A methionine on a helix of YcgF, the blue light- and temperature-regulated antirepressor from Vibrio, lay at the heart of this site, with glutamates along the same helix and a strand nearby. Every structure and verdict on binding here came from prediction, and nothing was measured.

Target sequence: MPLSRLIYASTMSTECNIDEIDRILASARTHNERNRVSGVLHYSNRYFFQYLEGEMAQVEDTYERIMVDPRHAALRLIDLSVVRERAFGDWTMAYVPESASLAALHQKFCGGEVFDPRSLSLAEALQVFEAFKHCLPTAHCERLRERHVLSTTRLGLGE

Starting minibinder: VVYRLAVRLGPGEFRLYEFYREDPNSDEVFIAKITDYSASGGGSSSSSTEKFTKEEMEELKKNR

Predicted structure:
């Protein structure tokens, strides 16, 4: 069965707090593991920006669940296409938060303080997700980092 | 919005129904805002409204 890629952007009526993001990620990770979906989620200034990979029926089913979620508004389906290999196959849903290291990327594609991914072309969206790859840890470290990020927020020294 | 329903129209083509009661005190007739999303051409959407009876809404839910 062919591997498919789905990219979308949406708005939220209000800012998501960290607890709401954590709930979204936990739900996505459980669903995606079961359905062999991988992906990346970026949230900045009430905009969700998401890259999904898996069998076409599964990525489309995931998008349908997003469409009926009352927290998402003004959706734009940017891409649904067949791809040869996964770009984010080590993650059931990686999370890329807004950070200072991403500010230049946001400025390059959106120009202002507001990153609105709904304005991006497919080519631009792909460049943004490629840059997100450099923010993600290696597969081995990513599993440990996911647990660490979800469980601690202080000047955590790991031990 | 009383109920949201997503329907797959074909590869990369989706429809969202958002149902509202026509009369807040009755569940006999609904107004739907219908939005179609397409991945073609870098993405597009369009919307319209339509009236549904309860029976029509339930049939649509069953056949999604």
């Amino acid at each position: 069965m062919p591997l498919s890629r789905l990219i979308y952007a949406s708005t939220m009526s209000t800012e998501c707090n960290i607890d709401e993001i954590d709930r979204i990620l936990a739900s996505a990770r459980t669903h995606n593991e079961r359905n062999r979906v991988s992906g990346v989620l970026h949230y900045s200034n009430r905009y969700f920006f998401q890259y999904l990979e898996g069998e076409m029926a599964q990525v489309e089913d995931t998008y349908e669940r997003i469409m009926v979620d009352p927290r998402h508004a003004a959706l734009r389906l940017i891409d649904l296409s067949v791809v040869r290999e996964r770009a984010f196959g080590d993650w059931t849903m990686a999370y890329v938060p807004e950070s200072a290291s991403l500010a230049a990327l946001h400025q390059k594609f959106c120009g202002g303080e507001v990153f609105d991914p709904r304005s991006l072309s497919l080519a631009e969206a792909l460049q943004v997700f490629e840059a997100f790859k450099h923010c993600l840890p290696t597969a081995h470290c990513e599993r440990l980092r996911e647990r660490h990020v979800l469980s601690t927020t202080r000047l955590g020294l790991g031990e | 919005v009383v109920y949201r329903l997503a329907v797959r129209l074909g590869p990369g083509e989706f429809r969202l129904y958002e149902f509202y009661r026509e009369d807040p005190n009755s569940d006999e007739v609904f107004i739907a805002k219908i939005t179609d999303y397409s991945a073609s051409g870098g993405g597009s959407s369009s919307s319209s409204t339509e009236k549904f009876t309860k029976e029509e809404m339930e049939e649509l839910k069953k056949n999604r």

The binder's Ala6, Phe14, Leu16 and Tyr37 surrounded that methionine, Met67, while its Arg8 formed salt bridges with target Glu60 and Glu64. Each mutant was made from, and compared with, the best binder so far, called the baseline.

## Mutant 1

The combination p.Arg15Val + p.Ala39Trp + p.Gly43Met ranked lower than the starting design. Binder Ala39 had nestled against target Leu77, Asp79 and Leu80, while the other positions only grazed the surface. Tryptophan may have been too bulky there, but no reliable complex emerged to show it.

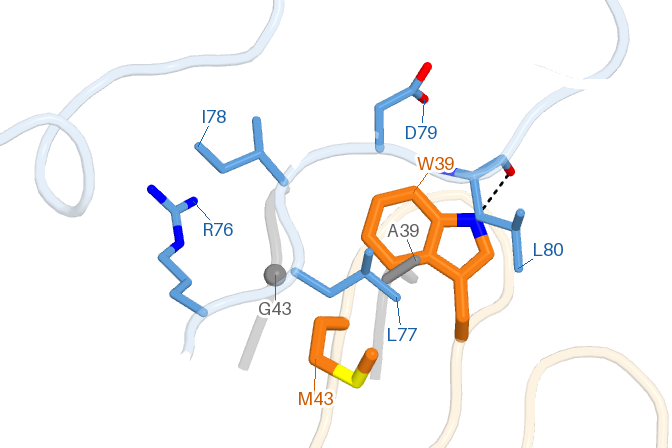
The changes p.Ala39Trp + p.Gly43Met near target Arg76 to Leu80, with old side chains gray, new ones orange and target residues blue. Each close-up shows one of several predicted models, with close polar atoms joined by dashes; the text goes by what most predictions agree on, which may be fewer bonds.

## Mutant 2

With p.Arg4Ile + p.Ala6Ile, the binder badly underperformed in silico and could not be placed with confidence. Its Arg4 had rested on target Val68 and Pro70, and its Ala6 on Glu64 and Met67. Branched isoleucine might have lacked arginine's reach or overfilled alanine's space.

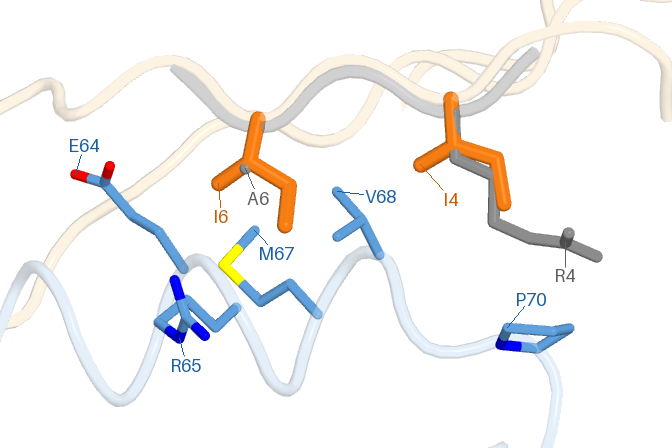
The changes p.Arg4Ile + p.Ala6Ile, laid onto the earlier pose, beside target Glu64, Met67, Val68 and Pro70.

## Mutant 3

The pair p.Arg4Tyr + p.Leu5Phe was predicted to be severely damaging. Binder Leu5 had only brushed target Val68, making the loss of Arg4 the likelier cause, though the uncertain pose left this unresolved.

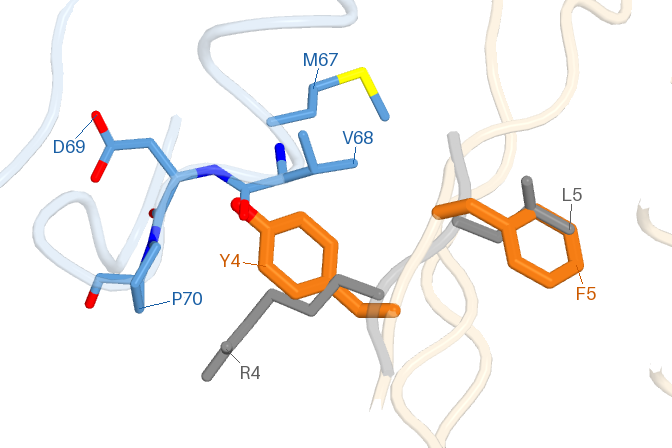
The changes p.Arg4Tyr + p.Leu5Phe, laid onto the earlier pose, near target Met67 to Pro70.

## Mutant 4

On its own, p.Gly43Glu was predicted to be tolerated, without displacing the baseline. The glycine had skimmed target Arg76, Leu77 and Ile78. Glutamate merely grazed Arg76, forming no salt bridge despite their opposite charges.

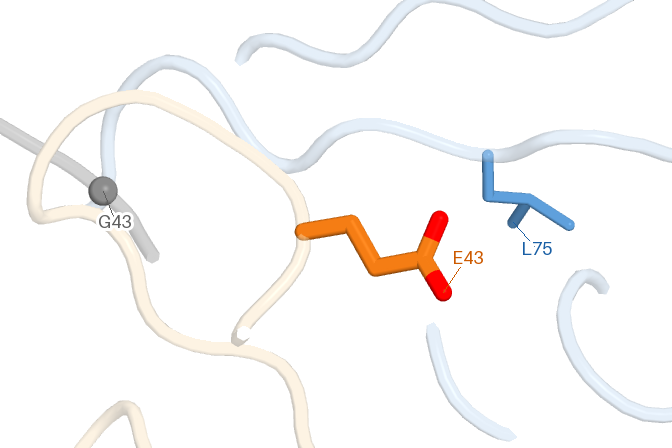
The change p.Gly43Glu near target Leu75, with the old binder laid onto the new pose.

## Mutant 5

The mutant carrying p.Tyr37Met + p.Ser48Thr outperformed the baseline in silico and replaced it. Binder Met37 kept tyrosine's contacts with target Met67 and Leu75 and added Tyr63, suggesting that a flexible chain fitted this hydrophobic patch better than a rigid ring. Binder position 48 made no lasting contact in either form.

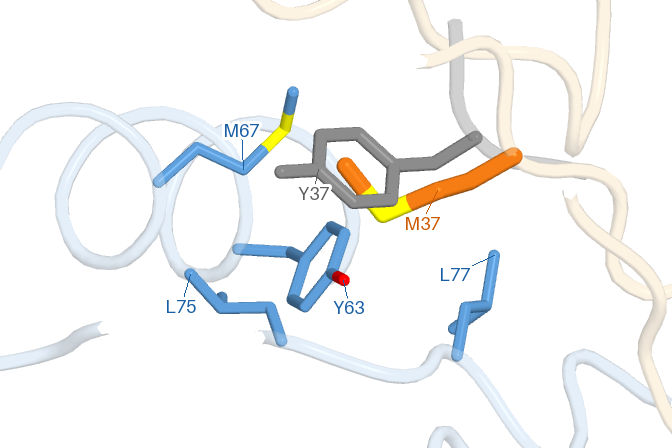
The change p.Tyr37Met among target Tyr63, Met67, Leu75 and Leu77.

## Mutant 6

Together, p.Pro11Phe + p.Ser40Glu + p.Ser44Thr ranked about level with the baseline and were not kept. Binder Phe11 reached target Met56, but binder Met37 lost target Tyr63, so gain and loss may have cancelled. The other changes added no contact.

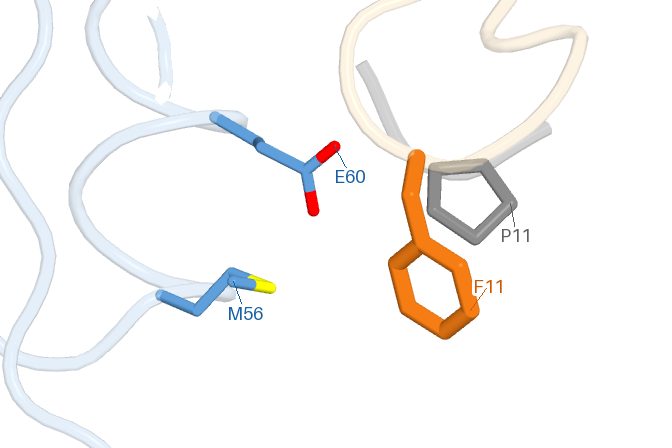
The change p.Pro11Phe beside target Met56 and Glu60.

## Mutant 7

The single change p.Ser45Gln was predicted to be advantageous and was carried forward. Serine had made no steady contact, whereas glutamine hydrogen-bonded to the backbone of target Leu75 and lay against Arg76. Its extra length probably brought the amide within reach. Elsewhere, binder Met37 traded target Leu75 for Leu77, and binder Arg4 left target Pro70.

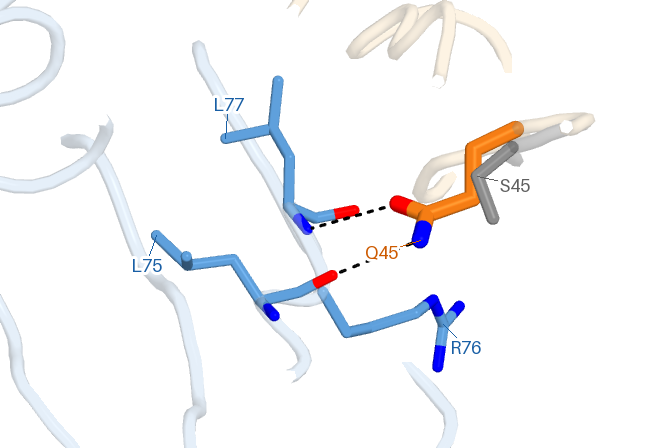
The change p.Ser45Gln beside target Leu75, Arg76 and Leu77.

## Mutant 8

The reversion p.Met37Tyr was expected to give a weaker binder. Tyrosine touched target Met67, Leu75 and Leu77 but gave up Tyr63. Binder Arg4 regained target Pro70 while losing hydrogen bonds to the backbone of Asp69 and His72, and binder Gly43 lost its backbone bond to target Ile78. The ring may have shifted the whole binder, which would explain such distant effects.

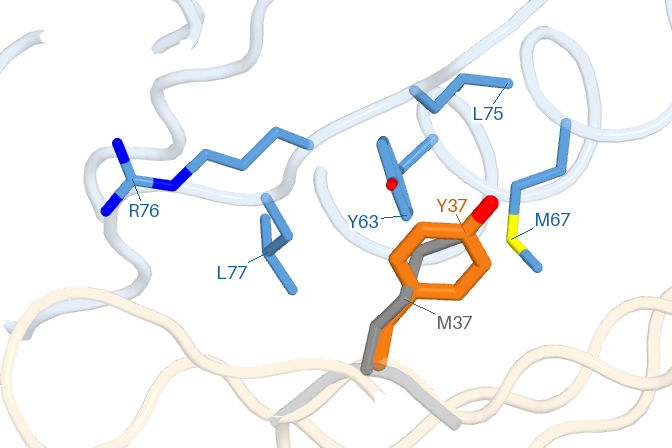
The change p.Met37Tyr among target Tyr63, Met67 and Leu75 to Leu77.

## Mutant 9

By the model, p.Phe14Tyr + p.Ala39Leu made binding far less likely, and no trustworthy pose emerged. Binder Phe14 had sat among target Glu60, Tyr63, Glu64, Met67 and Leu77. Burying a hydroxyl there could have been costly, as could forcing leucine into alanine's place against the target strand.

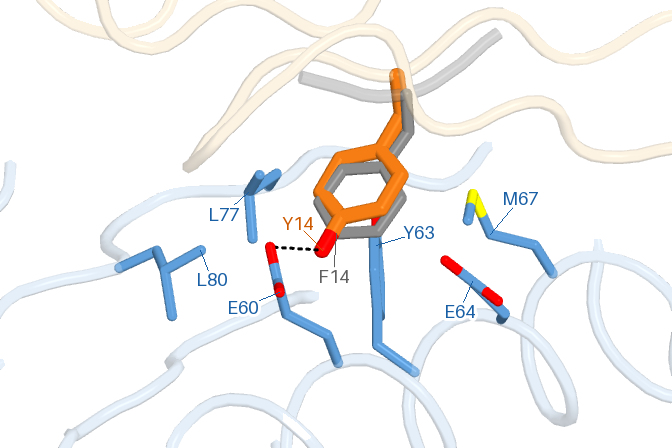
The change p.Phe14Tyr among target Glu60, Tyr63, Glu64, Met67 and Leu77.

## Mutant 10

With p.Val1Gln + p.Val7Phe + p.Lys51Arg, the design ranked higher and became the baseline. None of these positions steadily touched the target, before or after. However, binder Arg4 gained a hydrogen bond to the backbone of target Met67, and binder Met37 settled against the same residue. The benefit seemed indirect and could not be assigned to any one change.

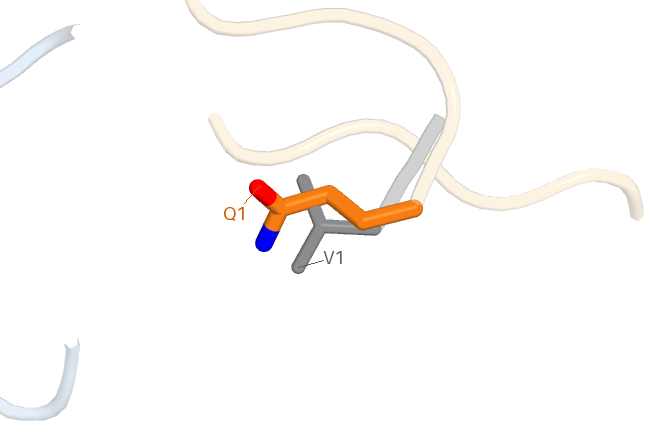
The change p.Val1Gln, with no target residue near enough to draw.

## Mutant 11

The set p.Met37Tyr + p.Ser47Glu + p.Glu55Ser underperformed in silico. Tyrosine again forfeited target Tyr63 while meeting Leu75 and Leu77. The other changes had no steady target contact, so the ring was the likeliest cause, consistent with mutant 8.

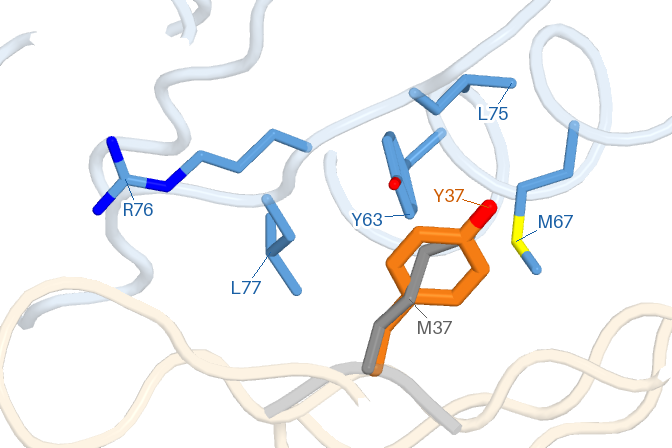
The change p.Met37Tyr beside target Tyr63, Met67 and Leu75 to Leu77.

## Mutant 12

Combining p.Arg4Thr + p.Phe14Tyr + p.Met37Asp gave a design that ranked far lower. Binder Thr4 still touched target Val68 but lacked arginine's hydrogen bonds to the backbone of Met67, Asp69 and His72. Binder Tyr14 hydrogen-bonded to target Glu60, and binder Asp37 to target Tyr63 and the Leu77 backbone, while leaving Met67. These new bonds apparently could not repay the lost anchoring and the cost of stripping water from polar groups.

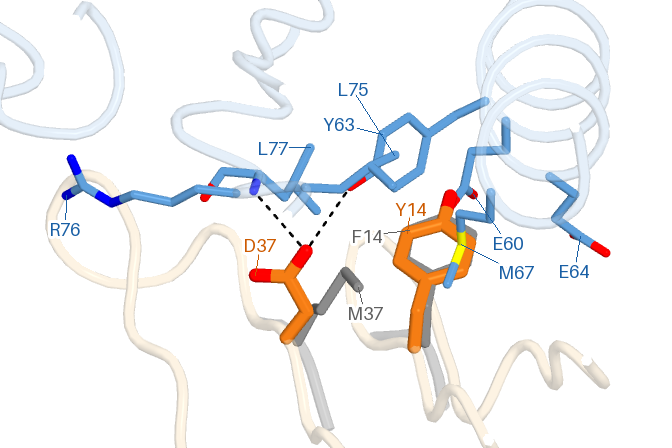
The changes p.Phe14Tyr + p.Met37Asp among target Glu60, Tyr63, Met67 and Leu77.

## Mutant 13

The changes p.Ala39Trp + p.Gly42Leu + p.Gln45Asp were expected to yield a much weaker binder. Of alanine's target contacts, tryptophan retained only Leu80. Hydrogen bonds from binder positions 42, 43 and 45 to target Arg76, Ile78 and Leu75, respectively, all vanished, suggesting that the loop had lifted off the strand.

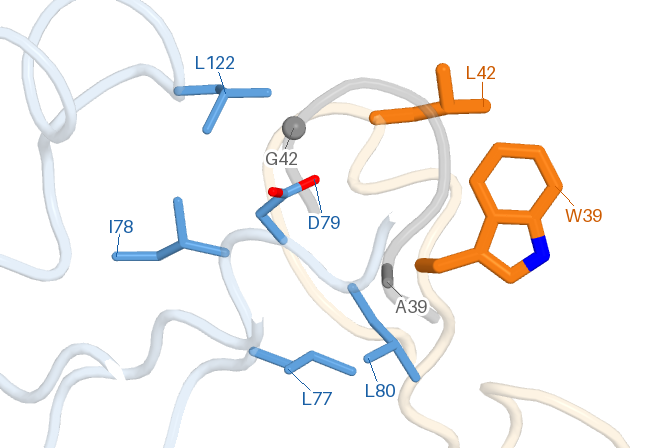
The changes p.Ala39Trp + p.Gly42Leu near target Leu77 to Leu80 and Leu122.

## Mutant 14

In combination, p.Arg4Ile + p.Leu5Phe + p.Leu16Met were predicted to be highly damaging. Isoleucine's side chain could not donate arginine's hydrogen bonds, and replacing binder Leu16 may have disturbed packing around target Met67. Without a dependable pose, both explanations remained tentative.

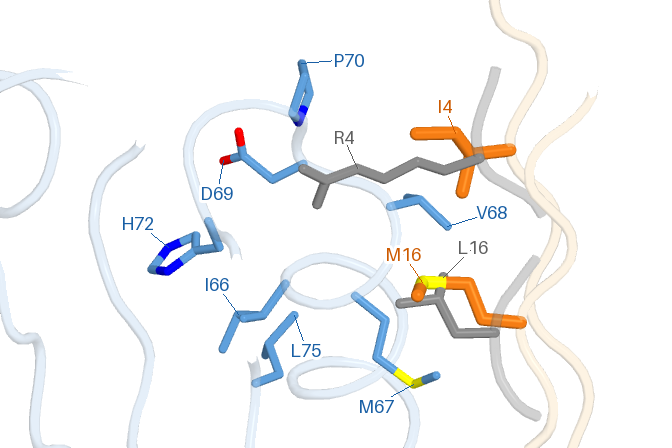
The changes p.Arg4Ile + p.Leu16Met near target Met67, Val68, Asp69 and His72.

## Mutant 15

After p.Gln1Val + p.Ala39Ser + p.Gly42Ser, the design was much less likely to bind, by the model. Binder Ser39 kept only target Leu80, and the loop lost its backbone bonds to target Arg76 and Ile78. Binder Arg4 also lost its bond to target Met67, although binder Gln45 gained one to target Leu77. Since position 1 stayed clear of the target, even small polar additions to the loop may have been disruptive.

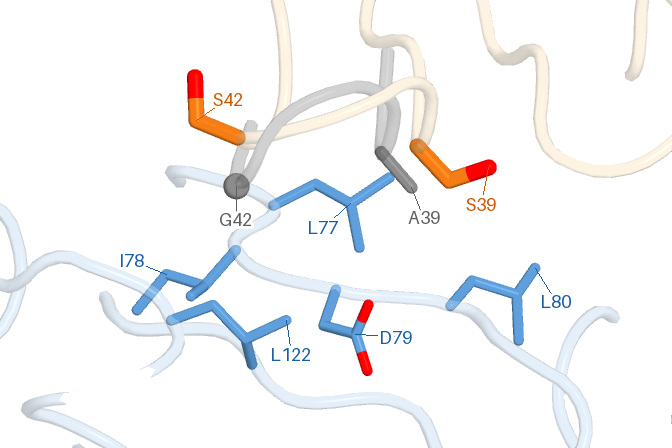
The changes p.Ala39Ser + p.Gly42Ser near target Leu77 to Leu80 and Leu122.

## Mutant 16

The trio p.Pro11Phe + p.Ser40Glu + p.Asn63Gln was predicted to be tolerated, and the baseline stood. Phenylalanine leaned on target Met56 and Leu80, where proline had only brushed Glu60 and Leu80, while the other positions stayed unengaged. The contacts did not explain why extra packing brought no gain.

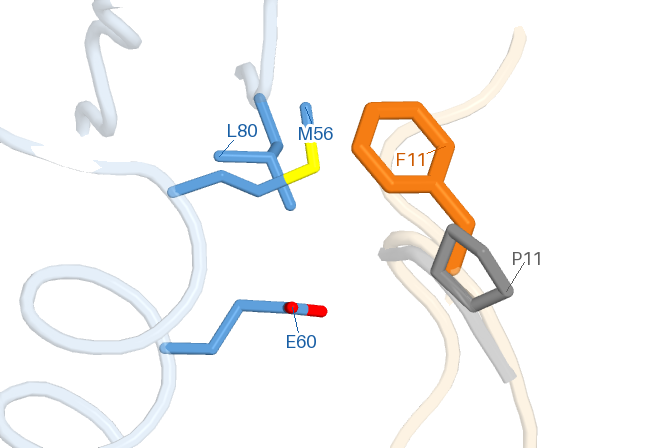
The change p.Pro11Phe beside target Met56, Glu60 and Leu80.

## Mutant 17

Pairing p.Met37Tyr + p.Ala39Ser produced a mutant that ranked far lower. Tyrosine once more missed target Tyr63, and serine lost target Asp79. The drop exceeded that seen earlier with tyrosine alone, hinting that serine carried its own cost.

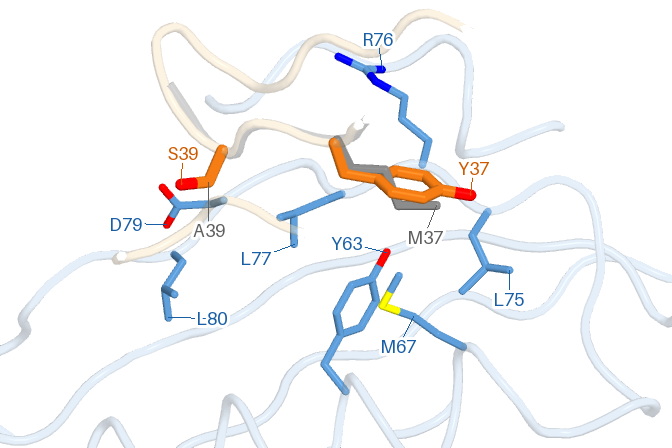
The changes p.Met37Tyr + p.Ala39Ser among target Tyr63, Met67, Leu77, Asp79 and Leu80.

## What the predictions favored

Mutant 10 was the best overall and ranked far higher than the start, with a confidently predicted interface. It carried p.Val1Gln + p.Val7Phe + p.Tyr37Met + p.Ser45Gln + p.Ser48Thr + p.Lys51Arg.

Final sequence: QVYRLAFRLGPGEFRLYEFYREDPNSDEVFIAKITDMSASGGGSQSSTTERFTKEEMEELKKNR

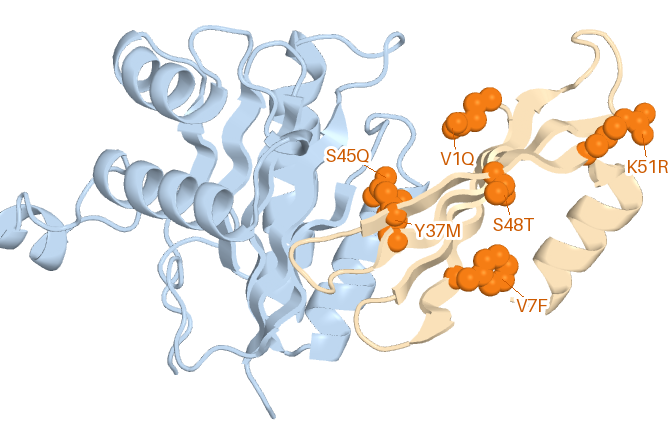
The final complex, with the target pale blue, the binder pale orange and side chains differing from the start as orange spheres.

The predictions favored a nonpolar cradle for target Met67, built from binder Ala6, Phe14, Leu16 and a flexible Met37 that also reached target Tyr63. Around it, long polar side chains anchored the binder: Arg4 and Gln45 bonded to the target backbone, and Arg8, which was never varied, paired with target Glu60 and Glu64. Along the target strand, a compact binder loop with Ala39 and Gly42 was preferred, with Gly43 adding a backbone bond.

Single changes directly supported binder Met37 and Gln45, whereas the evidence for Arg4, Ala6, Phe14, Leu16, Ala39 and Gly42 came only from combinations. Within that limit, the predictions argued against replacing Arg4, adding a hydroxyl at position 14, placing tyrosine or aspartate at 37, or making 39 and 42 bulkier or more polar.